Side-chain variation at a nanobody interface with a cyanobacterial HMA domain

The surface covered by the nanobody was a mainly helical face of an HMA domain-containing protein from Cyanobacteriota. Two helical segments and their neighbouring loops presented alanine and valine side chains, interspersed with polar and acidic residues. All structures and binding outcomes described here were computed, and none was measured.

Target sequence: MTLTLKVPKMACSACVNTITQAIRSVDTNATVQAEPKTKLVNIETQASATAIKEALASVGYPAA

Starting nanobody sequence: QVQLVESGGGLVQAGGSLRLSCAASGFTSSPAIMGWYRQAPGKQRELVAAILSTGVPVYADFVEGRFTISRGNAKNTVYLQMNSLSVEDTAVYYCATLVVTSRLHVSLYWGQGTQVTVSS

In silico complex, binder last:
């Protein structure tokens, strides 16, 4: 399934790395495309949206 | 049953150091993310630091290099080394873990908290 989430605190490439690793900690096969300029993260995953959002919140990058 | 036991809190003078520990047990799999949060009176609970199963740490901006998060050898223990403490660090510090219970679901577990009090 494909998710698009807004992550307002994503400001730089270091944030992208953290966000990507948090998502892959739930689903190691996830495809993640994060853009700091738009604050949008596009995710292809078998995990639920709830699980992805919880992982992001737990590393300080909650989705809006 | 899942248990998170925090320790290492207490009273310390400004400029001092404390080391917090959290031992997690009762999981069928290793936690994906472990972290420390804090809540001061009248404030919202805020992330202090988290560590991914890969060992990659994340710190809140207010940490400013003063704290270090690490995982123990068993990977079910997490530590927070807190240096150069100031009065503004006074809060209840909570351990939290995110566990993947299936490919589609996660569970978030919290400890009961340990008080850190920094006197000037």
């Amino acid at each position: 399934m494909t998710l698009t989430l807004k992550v307002p605190k994503m400001a730089c490439s270091a944030c992208v790395n953290t966000i990507t690793q948090a998502i892959r900690s739930v689903d190691t096969n996830a495809t993640v495309q994060a853009e700091p300029k738009t604050k949008l993260v596009n995710i292809e995953t078998q995990a639920s949206a709830t699980a992805i959002k919880e992982a992001l919140a737990s590393v300080g990058y909650p989705a809006a | 049953q899942v248990q998170l036991v925090e320790s290492g809190g207490g009273l310390v003078q400004a400029g001092g150091s404390l080391r917090l520990s959290c031992a997690a047990s009762g999981f069928t799999s290793s936690p994906a993310i472990m972290g420390w949060y804090r809540q001061a009176p009248g404030k919202q609970r805020e992330l202090v630091a988290a560590i991914l199963s890969t060992g990659v740490p994340v710190y809140a901006d207010f940490v400013e290099g003063r704290f270090t998060i690490s995982r123990g050898n068993a990977k079910n223990t997490v530590y927070l080394q807190m240096n150069s403490l100031s009065v503004e660090d006074t809060a209840v510090y909570y351990c939290a873990t995110l566990v993947v219970t299936s490919r589609l679901h996660v569970s978030l577990y919290w400890g009961q908290g340990t008080q850190v009090t920094v006197s000037s």

Residues were numbered sequentially along each chain, without an antibody numbering scheme. In the starting model, target V59 lay against binder I33 of CDR1, L47 of the framework, and A50 and V58 of CDR2. Binder L52 met target Q21 and A22, while hydrogen bonds joined binder T54 to target Q21 and binder Y37 to the backbone of target S58. In CDR3, L98 rested on target E54 and A55, L104 on target Q46 and A47, and V106 on target V26, A51 and E54. Each trial was made on the running best, initially this design.

In the first trial, V to Q at position 56 in CDR2 was predicted to impair binding severely. The valine had only grazed target Q21, and the glutamine variant could not be placed on the target with confidence. A longer, polar side chain may have been costly to accommodate here, although so light a contact hardly explained so large a loss.

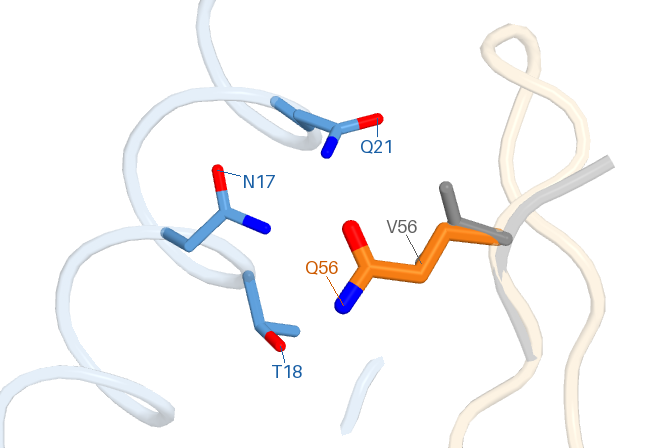
V to Q at position 56, overlaid on the earlier pose, with the old side chain in gray, the new one in orange, and target N17, T18 and Q21 in blue. Dashes in these pictures mark polar contacts in a single prediction; the text counts only contacts that most of the models share.

The computed verdict on A to F at position 50, combined with L to T at position 98, was greatly reduced binding. Binder A50 had lain against target V59, and binder L98 against target E54 and A55, but the variant had no reliable binding geometry. The ring may have crowded a space suited to a methyl group, or the smaller, polar threonine may have given up nonpolar contact. The trial did not separate these possibilities.

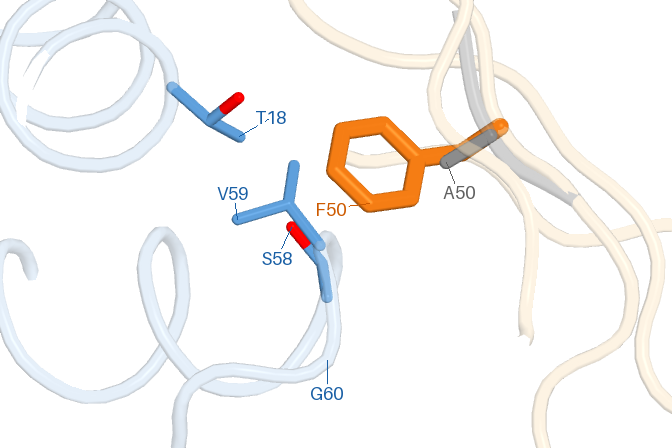
A to F at position 50, overlaid on the earlier pose, with target T18, S58, V59 and G60.

The next trial paired P to I at position 31 with I to L at position 33, both in CDR1, and in silico the affinity declined relative to the running best. Binder P31 had made no persistent contact, whereas I33 had touched target A55 and V59. The variant's placement was uncertain, so either the loss of proline's restraint on the loop or the altered branching at position 33 could have been responsible.

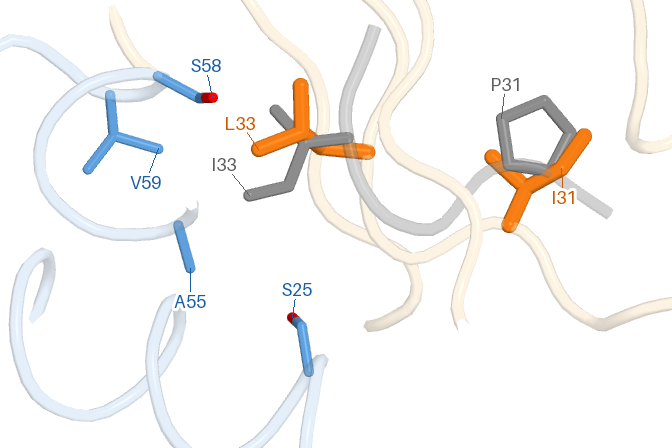
P to I at position 31 and I to L at position 33, with target S25, A55, S58 and V59.

According to the model, V to L at position 58 probably impaired binding. This CDR2 valine had fitted against target T18 and V59, and no dependable pose emerged with leucine. Since both side chains are nonpolar, the loss suggested that length and branching mattered here. The starting design remained the running best.

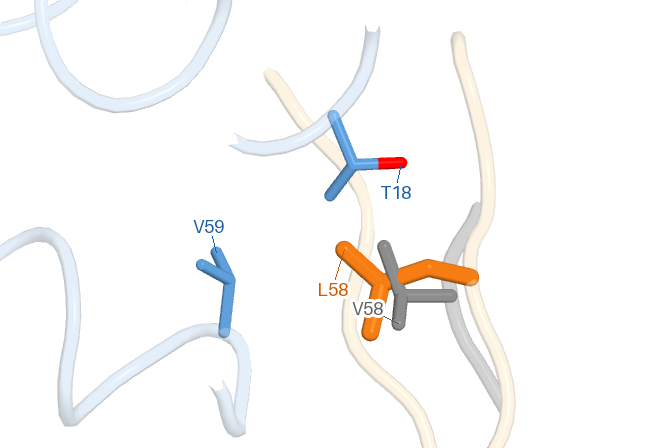
V to L at position 58, with target T18 and V59.

For L to F at position 52 in CDR2, the predicted verdict was improved binding. Leucine had reached target Q21 and A22, and phenylalanine kept these contacts while extending to target T18 and V59. The broad, flat ring thus spanned both helical segments, plausibly burying more nonpolar surface. The surrounding interface also shifted: binder I33 exchanged target A55 for S25, binder Y37 settled against target S58, and binder T54 lost its hydrogen bond to target Q21. This variant became the running best.

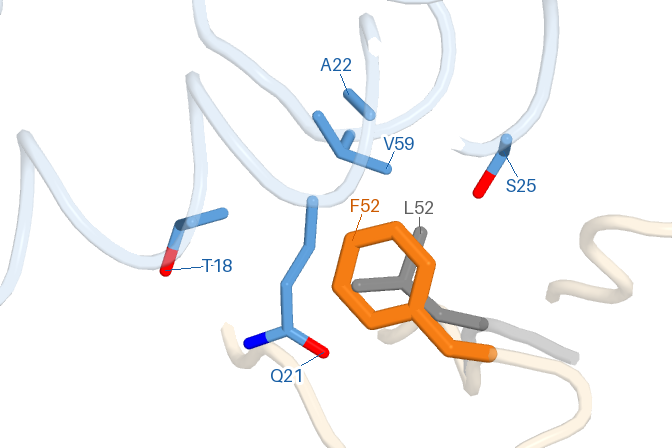
L to F at position 52, with target T18, Q21, A22, S25 and V59.

With S to P at position 30, the modelled affinity was on par with the running best. Neither residue at this CDR1 position made lasting contact with the target, and the loop apparently tolerated the more constrained backbone. The running best was left as it was.

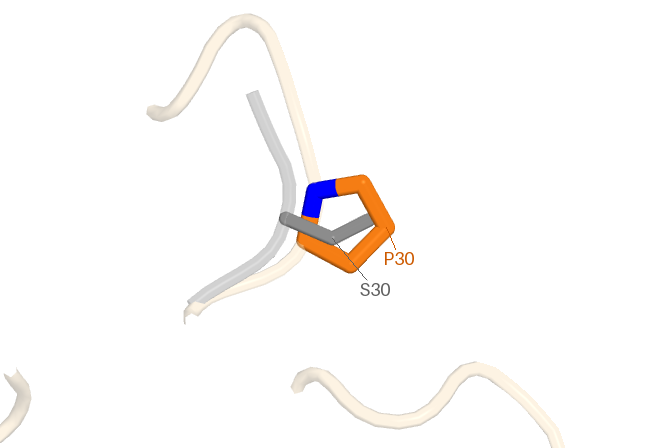
S to P at position 30, with no target residue near enough to be drawn.

Together, A to K at position 50 and V to I at position 58 were expected to impair binding severely. In the running best, binder A50 had just brushed target S58 and V59, and binder V58 had rested on target T18. The variant could not be positioned reliably. Burying a long, charged lysine beside target V59 would probably be costly, but the extra bulk of isoleucine might also have contributed, given the earlier result with leucine at position 58.

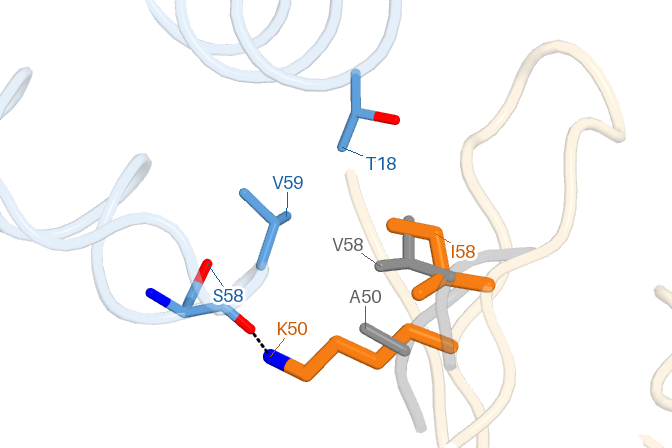
A to K at position 50 and V to I at position 58, with target T18, S58 and V59.

The verdict on V to F at position 56 was unchanged predicted binding. Valine now sat against target Q21, and phenylalanine did the same without finding another partner. The larger ring therefore seemed to be tolerated without adding anything useful, and it was not retained.

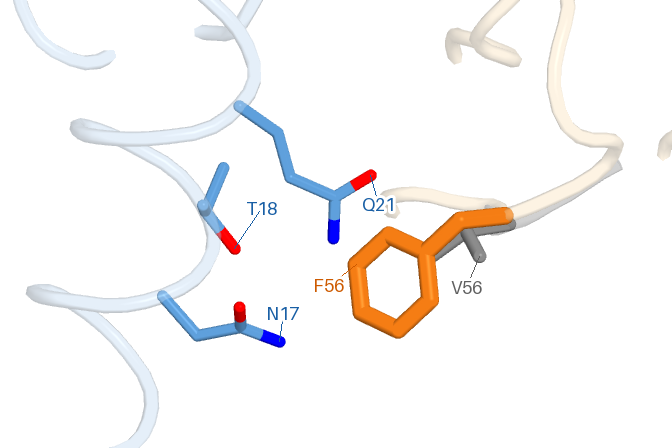
V to F at position 56, with target N17, T18 and Q21.

In silico, M to Q at position 34 improved affinity over the running best. Neither methionine nor glutamine at this CDR1 position engaged the target steadily, so the contacts did not explain the gain. This position usually points into the core of a nanobody, and an indirect effect on neighbouring binder I33 was conceivable. The change was carried forward alongside F52.

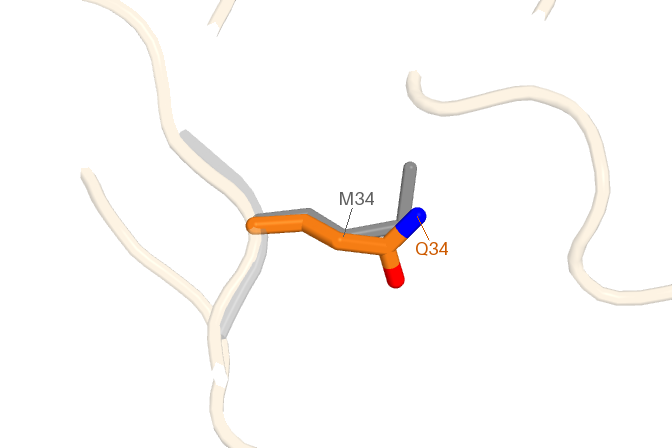
M to Q at position 34, with no target residue near enough to be drawn.

Combining S to P at position 30 with V to T at position 99 in CDR3 probably improved binding, as judged by the model. Neither position held a stable contact with the target before or after, leaving the cause unclear. The earlier neutral result for proline pointed towards threonine or the combination, but that trial had lacked binder Q34, and threonine was not tested alone. Both changes entered the running best.

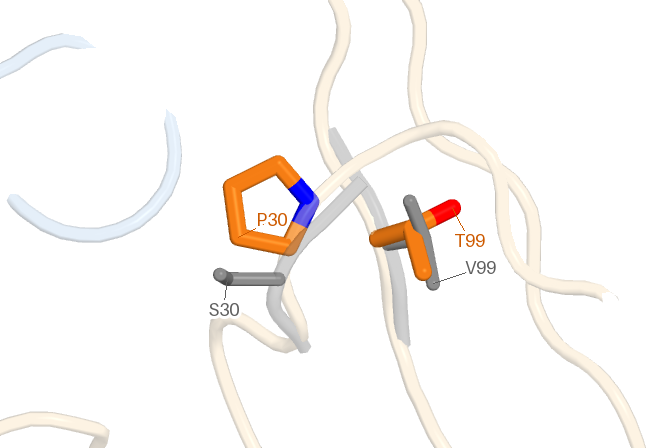
S to P at position 30 and V to T at position 99, with no target residue near enough to be drawn.

The computed verdict on L to W at position 108 was reduced binding. This CDR3 leucine had lain along target E54, whereas tryptophan met target S58 instead. The methylene groups of glutamate offer a small nonpolar surface, which may have suited leucine better than the bulky indole. Leucine was kept.

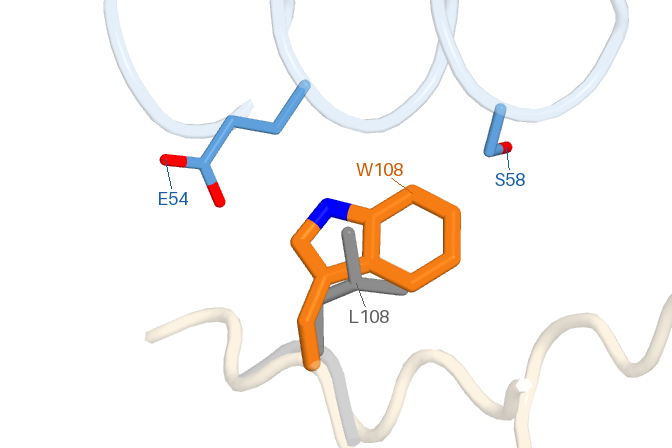
L to W at position 108, with target E54 and S58.

With L to G at position 104 in CDR3, the predicted affinity fell below that of the running best. Leucine had covered the target loop residues D27, Q46 and A47, while glycine made only glancing contact with target V26 and A51. Removing the side chain presumably left the loop patch uncovered, and may also have made CDR3 more flexible.

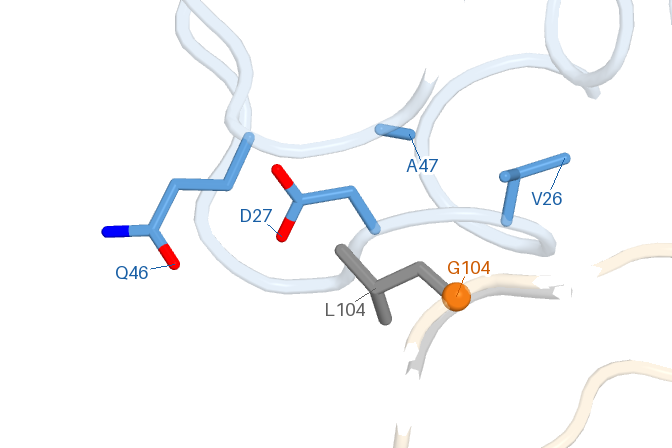
L to G at position 104, with target V26, D27, Q46 and A47.

The change from L to W at position 98 was predicted to impair binding greatly. Leucine had fitted against target E54 and A55, but tryptophan lay against target S58. Binder V106 also lost its contact with target E54. Elsewhere, binder A32 met target S25 and binder T54 regained its hydrogen bond to target Q21, evidently without compensating. The pattern suggested that the indole was too large for the space over target A55 and had shifted the interface.

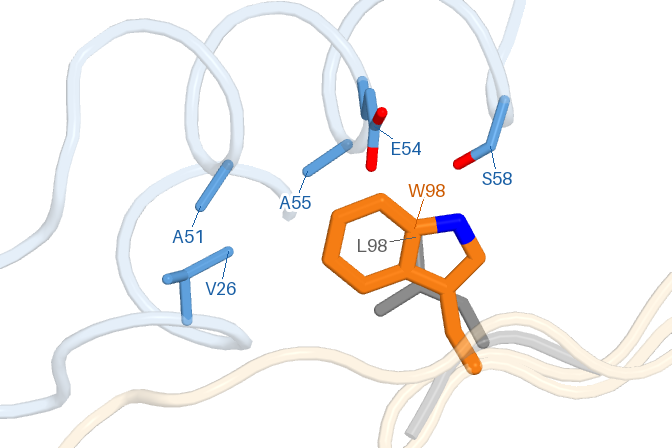
L to W at position 98, with target V26, A51, E54, A55 and S58.

For V to I at position 56, the modelled verdict was unchanged binding. Isoleucine touched target Q21 as valine had, and valine was retained. Taken with the phenylalanine and glutamine trials, this suggested that nonpolar character mattered more than size here, although glutamine had been tested only in the starting design.

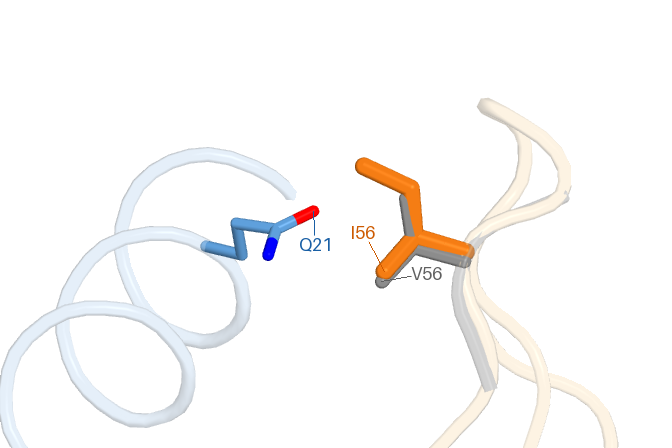
V to I at position 56, with target Q21.

When I to K at position 33 accompanied L to W at position 104, the computed affinity declined sharply relative to the running best. Binder I33 had contacted target S25 and V59, and binder L104 target D27, Q46 and A47. No trustworthy arrangement of the complex was obtained for the variant. A charge beside target V59 and an oversized ring at the target loops were both plausible causes, and neither could be singled out.

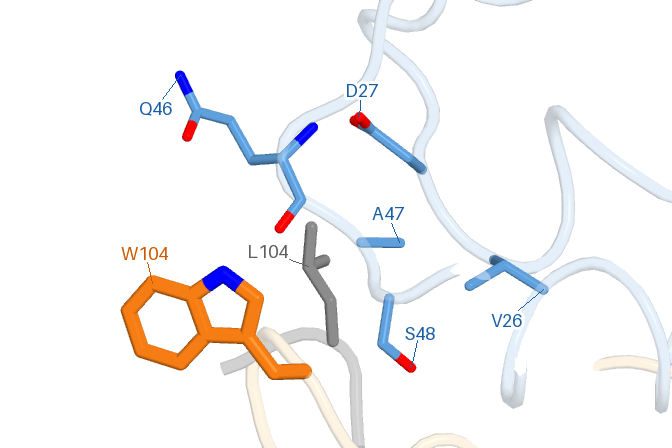
L to W at position 104, overlaid on the earlier pose, with target V26, D27, Q46, A47 and S48.

In the model, F to S at position 52 probably impaired binding to a large degree. The ring had bridged target T18, Q21, A22 and V59, and with serine the nanobody found no well-defined position. A short hydroxyl-bearing side chain was unlikely to span the helices or replace the buried nonpolar surface.

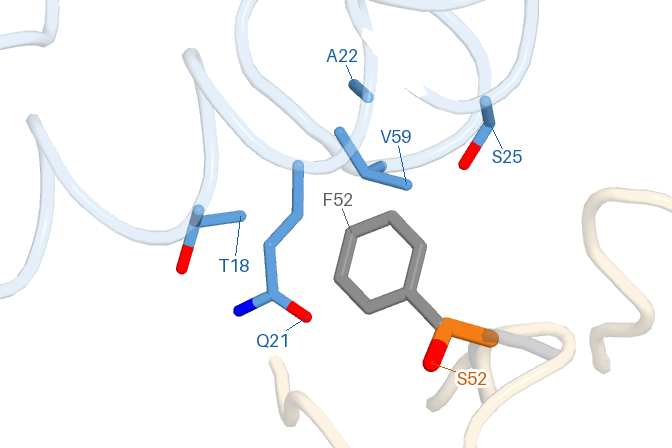
F to S at position 52, overlaid on the earlier pose, with target T18, Q21, A22, S25 and V59.

The predicted verdict on L to F at position 104 was reduced binding. Phenylalanine preserved the contacts with target D27, Q46 and A47 and also reached target V26, so the contacts alone did not account for the decline. The rigid ring may have fitted the loops less comfortably than leucine despite touching more of the target.

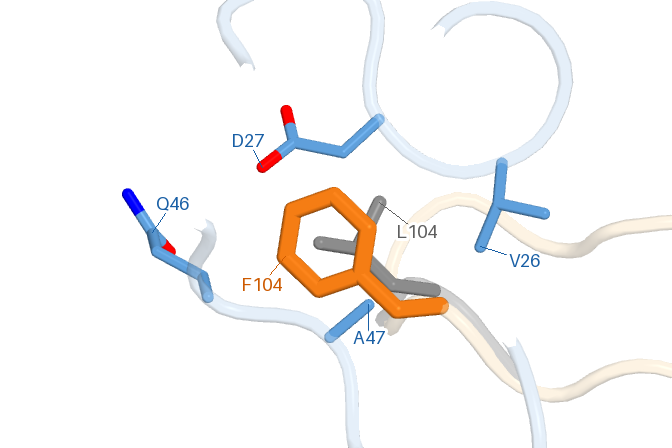
L to F at position 104, with target V26, D27, Q46 and A47.

In silico, F to H at position 52 left affinity far below that of the running best. The contacts of phenylalanine with target T18, Q21, A22 and V59 gave way to an uncertain pose. Histidine is also flat and aromatic, but smaller and more polar. Together with the leucine and serine results, this implied that the site favored both bulk and hydrophobicity.

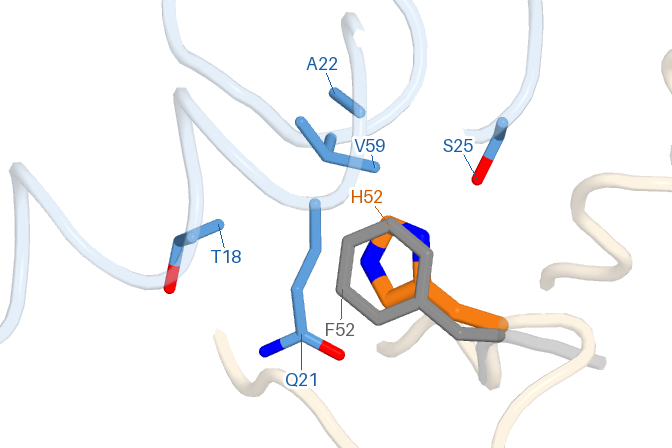
F to H at position 52, overlaid on the earlier pose, with target T18, Q21, A22, S25 and V59.

The change from L to I at position 104 was expected to impair binding severely. Isoleucine still met target Q46 and A47 but no longer reached target D27. Branching nearer the backbone may have altered the side chain's reach or the loop's shape, although the contacts did not explain why this cost more than glycine had. The running best was unchanged.

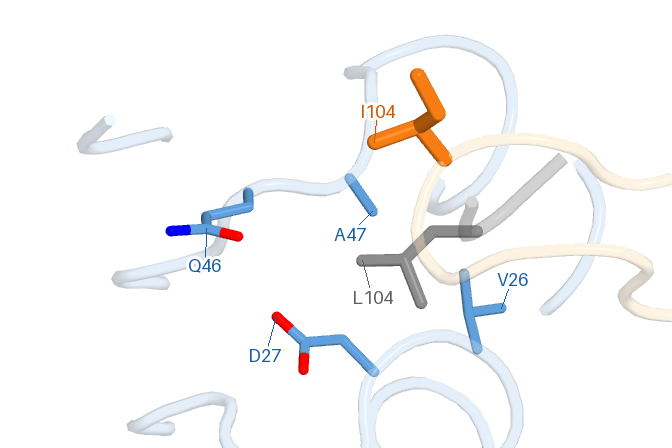
L to I at position 104, with target V26, D27, Q46 and A47.

The best design overall carried S to P at position 30, M to Q at position 34, L to F at position 52 and V to T at position 99. It ranked far above the starting design in predicted binding, and its interface was modelled with confidence.

Final nanobody sequence: QVQLVESGGGLVQAGGSLRLSCAASGFTSPPAIQGWYRQAPGKQRELVAAIFSTGVPVYADFVEGRFTISRGNAKNTVYLQMNSLSVEDTAVYYCATLTVTSRLHVSLYWGQGTQVTVSS

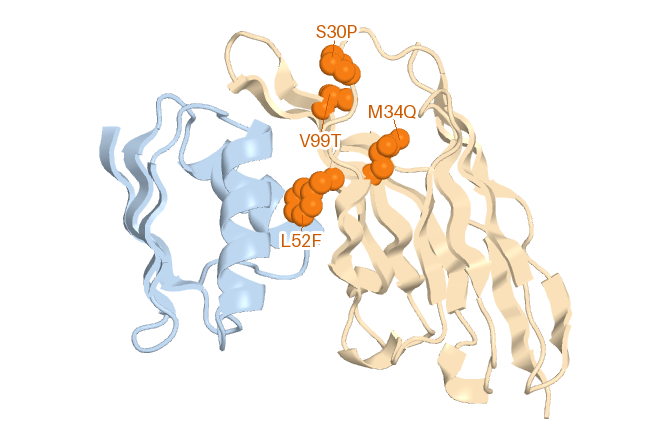
The final complex, with the target in pale blue, the binder in pale orange, and the side chains that differ from the start as orange spheres.

Overall, the predictions favored a largely nonpolar binding surface of closely fitted side chains. Binder position 52 did best with phenylalanine bridging the target helices. Around it, binder I33 and L47 covered target V59, binder V58 met target T18, and binder Y37 hydrogen-bonded to the backbone of target S58. In CDR3, leucine was preferred to every alternative tried at positions 98, 104 and 108, while V100 and V106 covered target V26. Binder position 56 accepted valine, isoleucine or phenylalanine. Away from the contacts, binder Q34 and the pairing of P30 with T99 were favored for reasons that remained unresolved.

The predictions disfavored polar replacements at binder positions 52 and 56, leucine at 58, tryptophan at 98 or 108, and removal, enlargement or rebranching of the side chain at 104. Lysine at 33 and large residues at 50 were also suspect, though tested only alongside other changes. On this target, added bulk was favored only where a nonpolar ring could span the two helices, and elsewhere at the interface no replacement outranked the existing aliphatic side chains.